# Editing an antibody against an Rha family transcriptional regulator

The target is an Rha family transcriptional regulator from Enterobacteriaceae.

Target sequence: MMLSTEIRMTSSEIAELTGKKHKNVIADCRTVFEALNLQSADFSADYIDAQKEFILDRDLTMTLVMGYSIPLRHRVARRLRELESLRGAMGMRVFEEVAA

Starting antibody Fv: VH: EVQLVESGAEVKKPGSSVKVSCKASGGKFRLYYFTWVRQAPGQGLEWVGGFLAAYNIENYAQKFQGRVTITADESTSTAYMELTSLTSEDTAVYYCARGTPISAFILGPWGQGTLVTVSS VL: DIQLTQSPSSLSASVGDRVTITCQASQDIEGELNWYQQKPGKAPNLLIYDASTLQTGVPSRFRGSGSGTDFTFTISSLQPEDIATYYCQQGYEVPTTFGQGTRLEIK

The two are predicted to dock like this:
């Protein structure tokens, strides 16, 4: 069995974590995608027209929050580190088999 | 305001199993880490394990590895902890607690506790 | 695993006294140290998180400080309702761990 090591955050999660309105996080994501020549549809949860949310990998999440205040950047960075730590500490038998 | 309500007290025999529930009401469930902490009579607090539904993450303290399973039902916002092969050393109050979006281990709301008594 | 050692294990003080409890971590945990109050027969209640941040609704007589391995919890003017056991807890790594507790009584 293979555990996914990729942590991905949704725009809804980022909004809750930062206290920003979700629509504003969506707008910020679009600004990042445009600046990086990426297509918004590639990051949508199948609802690009409804704009329900975007799903960002670690690099895009960090790129997004670099435009946020220092306290908010720190909050998101801390959350990412914690999620990686929790996933890394999942049931020893599972991780021991994968890591070995 | 989020409230965590746990299942009622249980009396169990050695070698049996117990399943404690923790229902979260008035608050979000999926993005929050839920933790189980136990306290034997007159003793301190001991982490048992936890679960984060959004990432399908489950963590267990080494002492309980192989005997504990933590699960969740998102449709009812209820977490469960099952502990098997009970001994008298498992007699304790079992609390659930919820983390925050910022940190899994900043334990804000706590359940009222479930007393599990293991006696012969 | 990170061990937390609280001092003292118990103490008695008078209403109005300044009360100080310390927590020492077995390794550097930066500022990820939380403090809980547990009254008899009740669940623990979060007072302070990240060493010094007061949880919403907690009276300002409660304070926390420290970083690294040495942390301090202070009640500036002890009140009768502060009779409880106090625990420190680290959130820095899995598994999260608690100090052994400090039982506080009023003279």
């Amino acid at each position: 069995m293979m555990l996914s090591t990729e942590i991905r955050m949704t725009s809804s999660e980022i909004a809750e974590l930062t206290g920003k309105k979700h629509k504003n996080v969506i707008a910020d994501c679009r600004t990042v995608f445009e600046a990086l020549n990426l297509q918004s549809a590639d990051f949508s949860a199948d609802y690009i027209d409804a704009q329900k949310e975007f799903i960002l990998d670690r690099d895009l999440t960090m790129t997004l929050v670099m435009g946020y205040s220092i306290p908010l950047r720190h909050r998101v960075a801390r959350r990412l580190r914690e999620l990686e730590s929790l996933r890394g500490a999942m049931g020893m038998r599972v991780f021991e088999e994968v890591a070995a | 305001e989020v409230q965590l309500v746990e299942s009622g007290a249980e009396v169990k025999k050695p070698g049996s199993s117990v399943k404690v529930s923790c229902k979260a009401s008035g608050g979000k469930f999926r993005l929050y880490y839920f933790t189980w902490v136990r306290q034997a009579p007159g003793q301190g607090l001991e982490w048992v394990g936890g679960f984060l539904a959004a990432y399908n993450i489950e963590n267990y303290a080494q002492k309980f590895q192989g005997r504990v399973t933590i699960t969740a039902d998102e449709s009812t916002s209820t977490a469960y902890m099952e502990l098997t092969s009970l001994t008298s050393e498992d007699t304790a109050v079992y609390y659930c607690a919820r983390g925050t979006p910022i940190s899994a281990f900043i334990l804000g709301p706590w359940g009222q506790g479930t007393l599990v008594t293991v006696s012969s | 695993d990170i061990q937390l050692t609280q001092s003292p294990s118990s103490l008695s003080a008078s209403v109005g006294d300044r009360v100080t409890i310390t927590c020492q971590a077995s390794q550097d945990i930066e500022g990820e140290l939380n403090w809980y109050q547990q009254k008899p027969g009740k669940a623990p209640n979060l007072l302070i998180y990240d060493a010094s941040t007061l949880q919403t609704g907690v009276p300002s007589r409660f304070r926390g400080s420290g970083s690294g391995t040495d942390f301090t919890f202070t009640i500036s003017s002890l009140q009768p309702e502060d009779i409880a056991t106090y625990y420190c807890q680290q959130g820095y790594e899995v598994p999260t761990t608690f100090g052994q507790g400090t039982r506080l009584e009023i003279k």

Every structure and binding outcome here is a computer prediction, not a measurement.

## Heavy CDR3 and its neighbors

The first variant changes A to L at position H:104, where alanine's backbone hydrogen-bonds to the target's E82. (H: and L: mark the antibody's heavy and light chains, each numbered sequentially; unprefixed residues are the target's.) Predicted binding improves, and this becomes the reference, the design that further edits build on. Leucine keeps the bond and rests against R79 and E82, probably covering nonpolar parts of their side chains that alanine cannot reach.

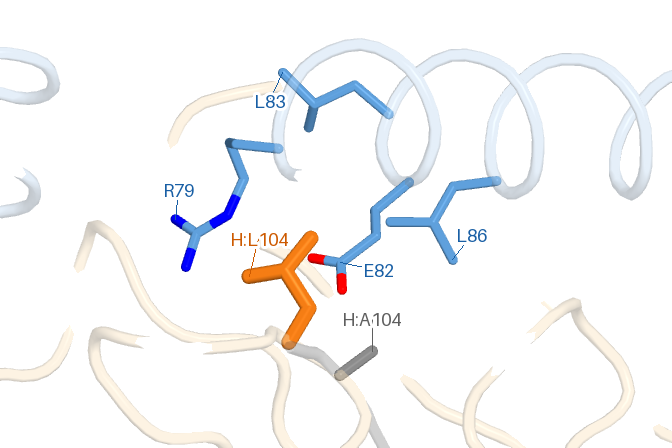
A to L at H:104 near R79, E82, L83 and L86, with the old side chain gray, the new one orange and the target blue. The close-ups each come from a single predicted structure, whose polar contacts are dashed; a bond that most other predictions lack is treated as absent in the text.

Next come R to E at H:30, Y to G at H:33, F to I at H:105 and Y to V at L:92. H:R30 grazes Y47, H:Y33 lies against L86, H:F105 meets E82 and L86, and L:Y92 brushes R81. Predicted binding falls sharply, with no reliable docking. Stripping aromatic rings from around L86 may contribute, though no edit is isolated.

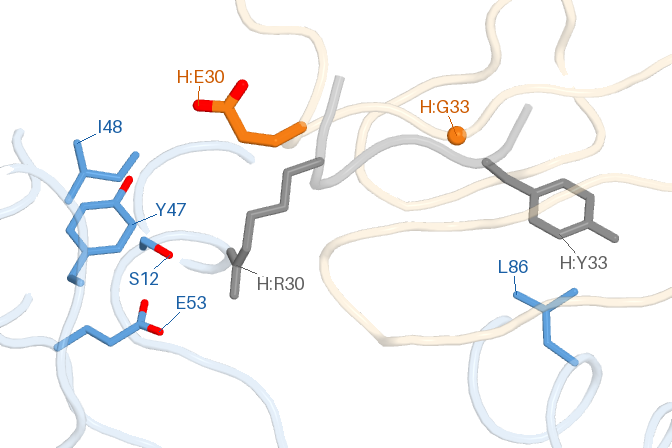
R to E at H:30 and Y to G at H:33, overlaid on the reference pose near Y47 and L86.

Another variant changes T to I at H:100, whose backbone hydrogen-bonds to R79. Predicted binding is essentially unchanged, so the reference stands. Isoleucine only skims R79, but H:I102 settles against R75, perhaps compensating.

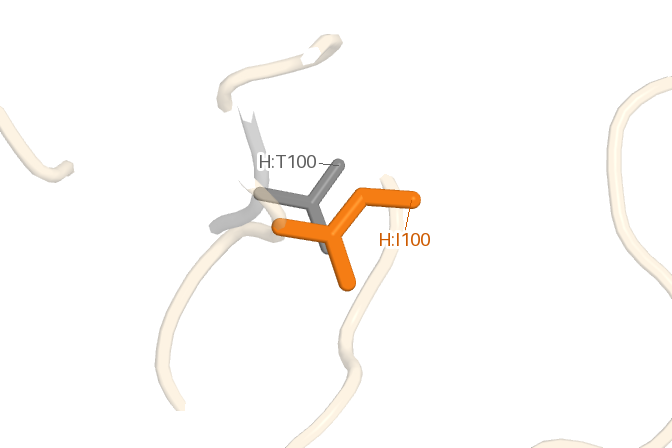
T to I at H:100, with no target residue close enough to draw.

Now I to E at H:102 joins L to A at H:104 and E to Y at L:32. H:I102 lightly touches R75, R78 and R79, H:L104 covers R79 and E82, and L:E32 forms salt bridges with R78 and R81. The prediction holds about level, and none is kept. H:E102 pairs with R75, H:A104 meets E82 and L86, and L:Y32 leans on R78 without a charge to offer. Gains and losses may cancel.

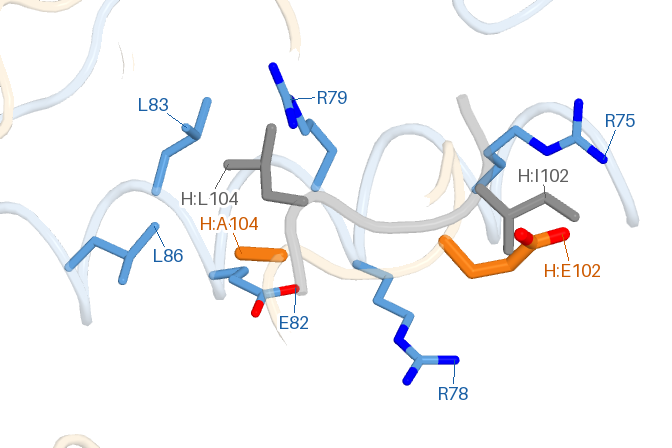
L to A at H:104 and I to E at H:102, near R75, R79, E82 and L86.

## The surface around R78 and E82

H:S103 hydrogen-bonds to E82. With S to K at H:103, predicted binding is greatly reduced. The bond disappears and lysine's positive charge lands near R78, suggesting repulsion as well as a lost contact.

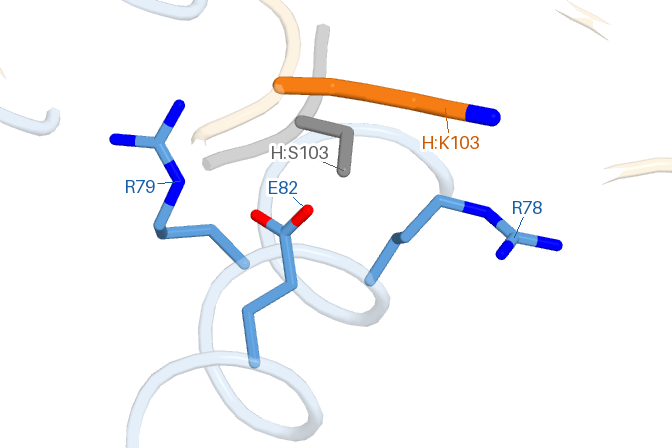
S to K at H:103, beside R78, R79 and E82.

E to D at L:32 shortens the acid that pairs with R78 and R81. Predicted binding scarcely moves, and glutamate stays. Aspartate makes the same salt bridges, so the extra length seems dispensable.

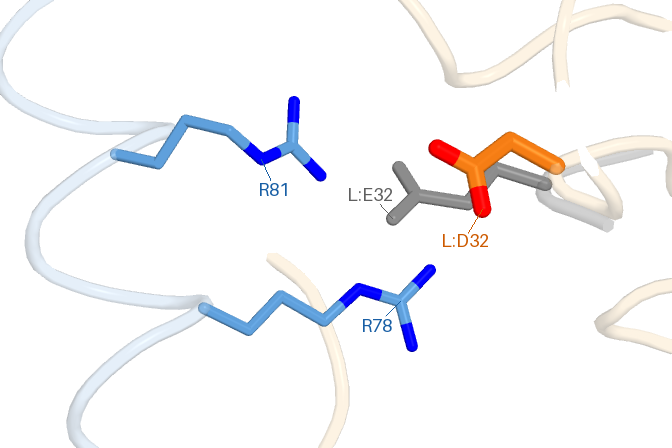
E to D at L:32, facing R78 and R81.

The next variant combines S to R at H:103, E82's hydrogen-bond partner, with Y to F at L:92, which brushes R81. A large reduction in predicted binding follows. L:F92 gains a backbone bond to R81, and H:R103 forms a salt bridge with E82 but presses against the like-charged R78. As with lysine, a long positive side chain seems ill suited here.

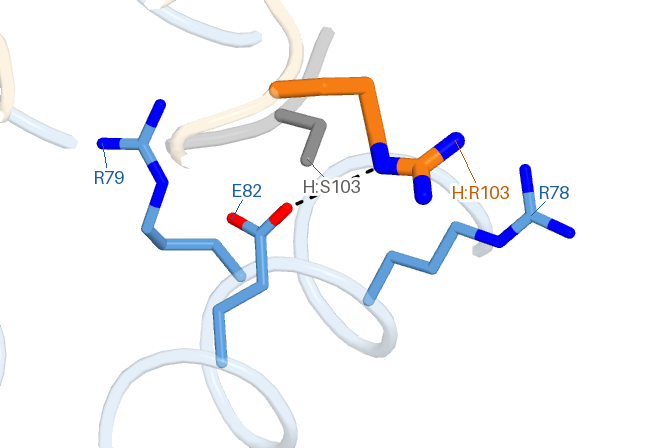
S to R at H:103, with R78, R79 and E82.

I to L at H:57, S to D at H:103, E to K at L:32 and V to L at L:94 arrive together. H:I57 touches L86 and M90, H:S103 bonds to E82, L:E32 pairs with R78 and R81, and L:V94 touches L86 and A89. Predicted binding is reduced. Both leucines preserve the nonpolar contacts. H:D103 pairs with R78 but sits near the acidic E82, while L:K32 brings positive charge to R78. Either mismatch could be responsible.

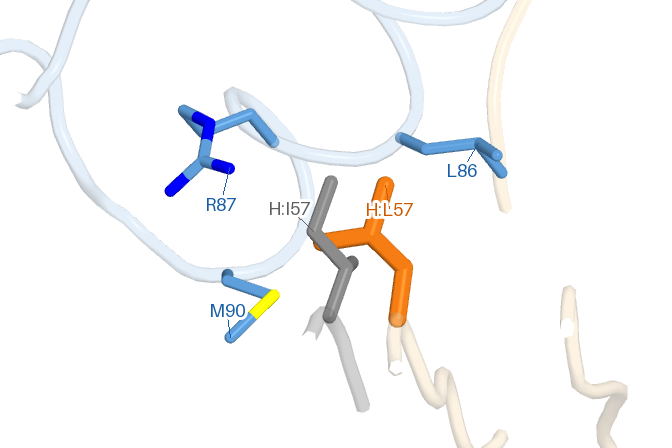
I to L at H:57, near L86, R87 and M90.

Next are L to T at H:31, L to K at H:104 and E to W at L:32. The leucines lie against E13 and E16, and R79 and E82, respectively; the glutamate pairs with R78 and R81. Predicted binding drops steeply, and the model cannot place the antibody with confidence. Adding a positive charge and removing a negative one beside these arginines is a plausible cause.

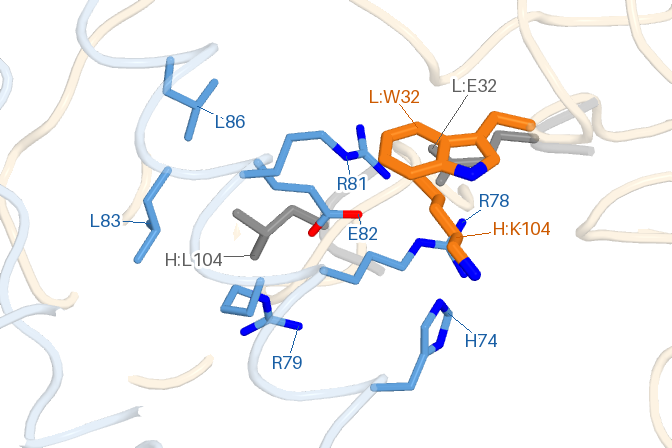
L to K at H:104 and E to W at L:32, overlaid on the reference pose near R78, R79, R81 and E82.

## Between E16 and R75

This variant pairs P to K at H:101 with I to E at H:102. Proline's backbone bonds to R79, while isoleucine skims R75, R78 and R79. Predicted binding is improved, making this the reference. Lysine keeps the R79 bond, lies along E16 and R75, and hydrogen-bonds to E16's backbone; glutamate forms a salt bridge with R75. Their reach and polarity seem to suit this charged surface, though neither is tested alone.

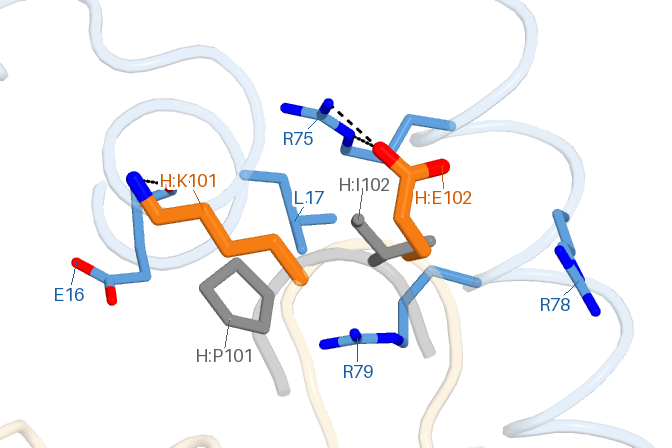
P to K at H:101 and I to E at H:102, near E16, R75 and R79.

## Around L86

F to L at H:105 comes with V to P at L:94 and P to S at L:95. H:F105 touches E82 and L86, L:V94 touches A89, and L:P95 has no lasting contact. Predicted binding improves, and all three edits carry forward. L:P94 spans S85, L86 and A89, while L:S95 stays clear. H:L105 makes only slight contact, and H:L104 now lies against L86. The nonpolar groups may fit this helix more closely as a set.

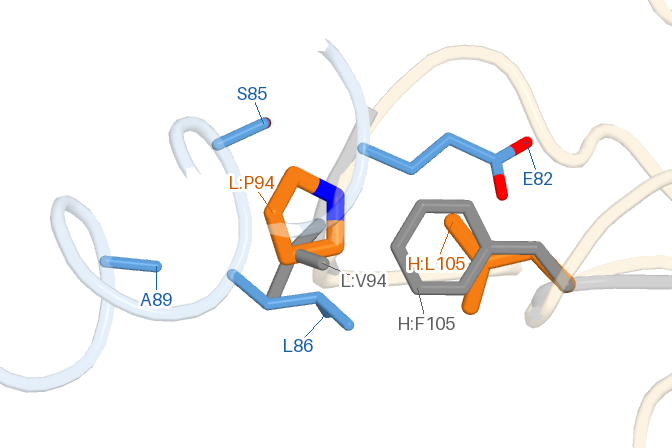
V to P at L:94 and F to L at H:105, near E82, S85, L86 and A89.

Then come K to N at H:28, Y to R at H:33, F to I at H:34 and A to S at H:53. H:K28 rests on E16 and H:Y33 on L86; the others make no steady contact. The result is improved predicted binding and a new reference. H:R33 still meets L86, H:N28 only grazes E16, and L:E32 loses its salt bridge with R78. The contacts do not explain the gain.

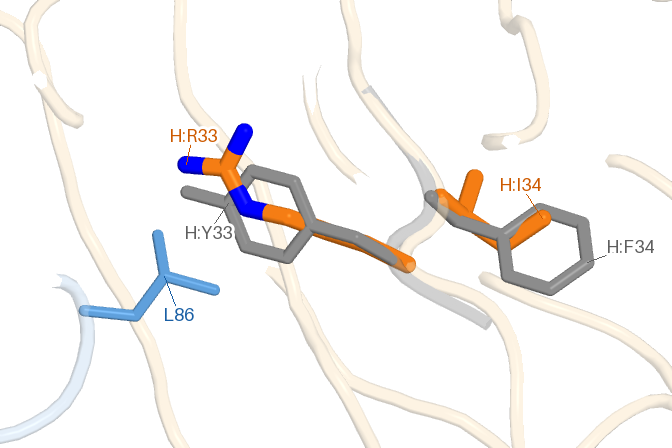
Y to R at H:33 and F to I at H:34, with L86.

Another variant makes L to W at H:52, N to R at H:59 and L to F at H:104. H:L52 brushes L83, H:N59 bonds to L86's backbone, and H:L104 sits against R79 and L86. Predicted binding is far lower, with no dependable pose. Each replacement is larger, so crowding is a reasonable guess.

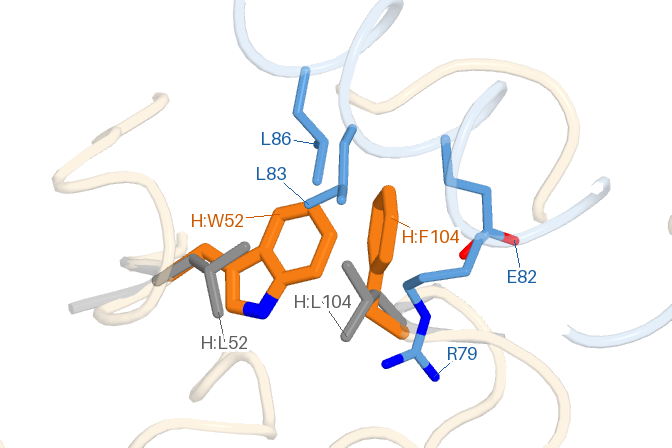
L to F at H:104 and L to W at H:52, overlaid on the reference pose near R79, L83 and L86.

## The E13 and E16 side

L to I at H:31 alters a residue resting against E13 and E16. Predicted binding is about the same, and leucine remains. Isoleucine touches the same residues, suggesting that either branching pattern fits.

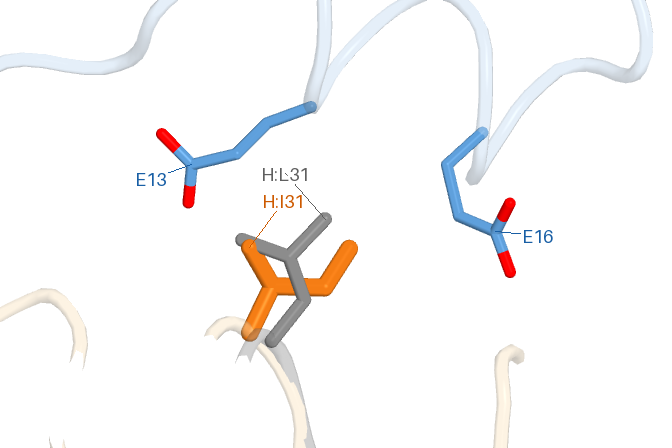
L to I at H:31, beside E13 and E16.

I to M at H:34, E to P at H:58 and K to T at H:101 follow. H:I34 has no steady contact, H:E58 touches M90, and H:K101 engages E16, R75 and R79. Predicted binding is heavily reduced, and the docking becomes uncertain. Threonine probably lacks lysine's reach, but proline could also distort the backbone near M90.

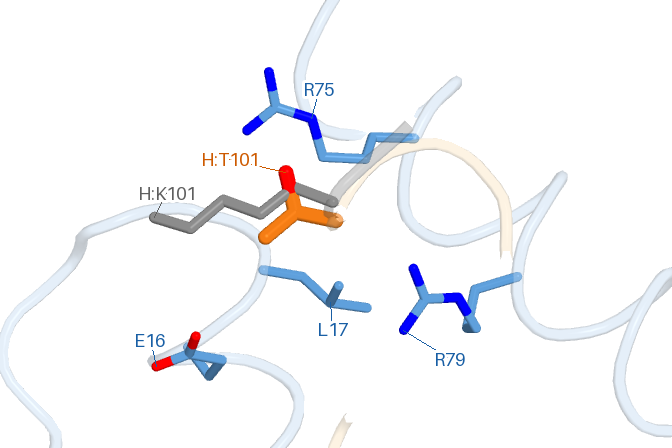
K to T at H:101, overlaid on the reference pose near E16, R75 and R79.

Next, L to G at H:31, Y to N at H:32 and Y to F at H:55 accompany E to R at L:32. H:L31 covers E13 and E16, H:Y32 bonds to E16, H:Y55 bonds to R8, E13 and R87, and L:E32 pairs with R81. Predicted binding suffers a large loss. H:G31 and H:N32 let go of the glutamates, H:F55 touches R8 and L83 without hydrogen bonding, and L:R32 faces the like-charged R78 and R81. Any of these could contribute.

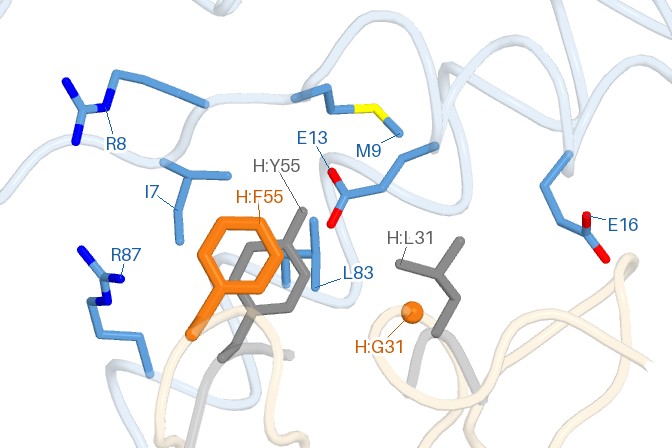
Y to F at H:55 and L to G at H:31, near R8, E13, E16 and L83.

## Along the helix from E82 to M90

S to N at H:103 exchanges E82's hydrogen-bond partner for another neutral polar residue. Predicted binding is reduced. Asparagine touches E82 without bonding to it, so serine's small size and hydroxyl placement appear to matter beyond charge.

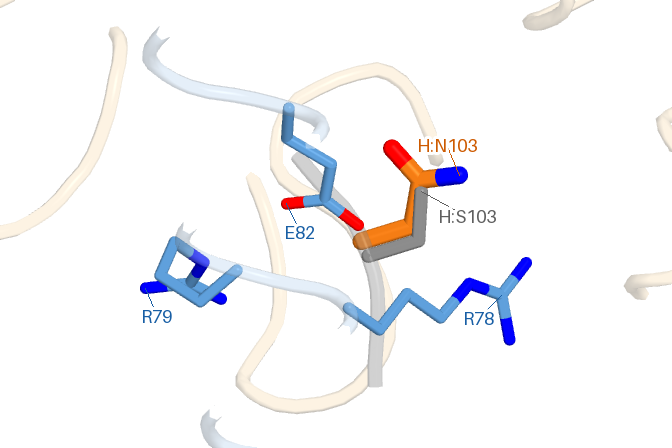
S to N at H:103, near R78, R79 and E82.

N to L at H:56, T to Y at H:100 and P to M at L:94 come together. H:N56 grazes M90, H:T100's backbone bonds to R79, and L:P94 lies across S85, L86 and A89. Predicted binding declines sharply, leaving no trustworthy pose. Tyrosine's bulk or the loss of proline's rigidity might disturb the loops, but the cause is unresolved.

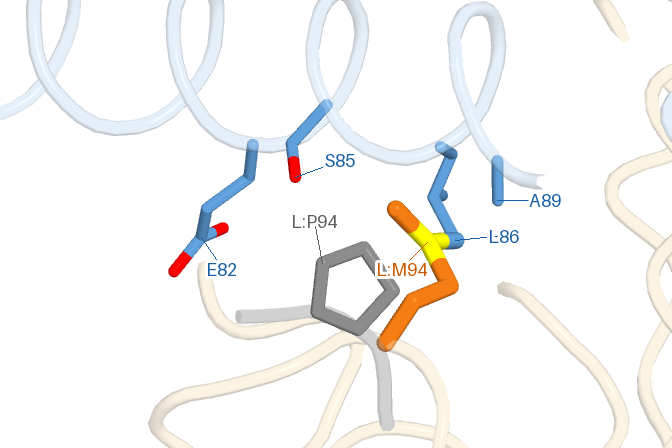
P to M at L:94, overlaid on the reference pose near S85, L86 and A89.

## What the target wants

The best design is the standing reference, predicted to bind far better than the start. Its edited residues are H:N28, H:R33, H:I34, H:S53, H:K101, H:E102, H:L104, H:L105, L:P94 and L:S95.

Its sequence: VH: EVQLVESGAEVKKPGSSVKVSCKASGGNFRLYRITWVRQAPGQGLEWVGGFLSAYNIENYAQKFQGRVTITADESTSTAYMELTSLTSEDTAVYYCARGTKESLLILGPWGQGTLVTVSS VL: DIQLTQSPSSLSASVGDRVTITCQASQDIEGELNWYQQKPGKAPNLLIYDASTLQTGVPSRFRGSGSGTDFTFTISSLQPEDIATYYCQQGYEPSTTFGQGTRLEIK

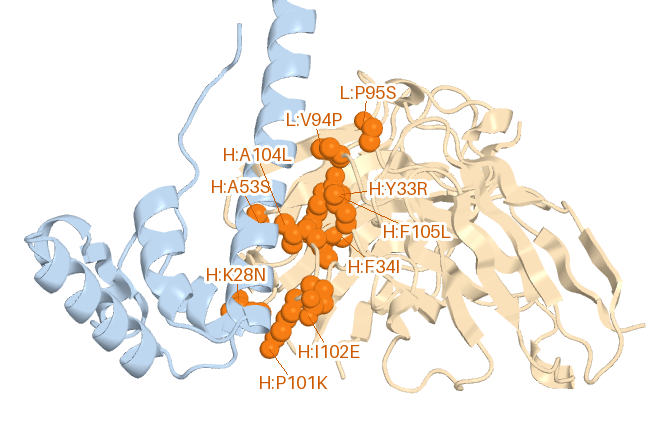
The final complex, with the target pale blue, the antibody pale orange and side chains that differ from the start as orange spheres.

The predictions favor a heavy CDR3 with lysine at H:101 reaching E16, glutamate at H:102 pairing with R75, serine at H:103 bonding to E82, and leucine at H:104 against R79 and L86. Only the last two are supported by single edits.

Around that loop, the favored design places acids at L:32 and L:50 near R81 and R78, and nonpolar surface from H:I57 and L:P94 along L86, A89 and M90. Leucine or isoleucine suits H:31, while tyrosines at H:32 and H:55 hydrogen-bond to E16 and E13.

The predictions argue most clearly against replacing H:S103, especially with a positive residue. More tentatively, since these edits come in groups, they disfavor positive charge at L:32, lysine or phenylalanine at H:104, and removing the contacts with E13 and E16.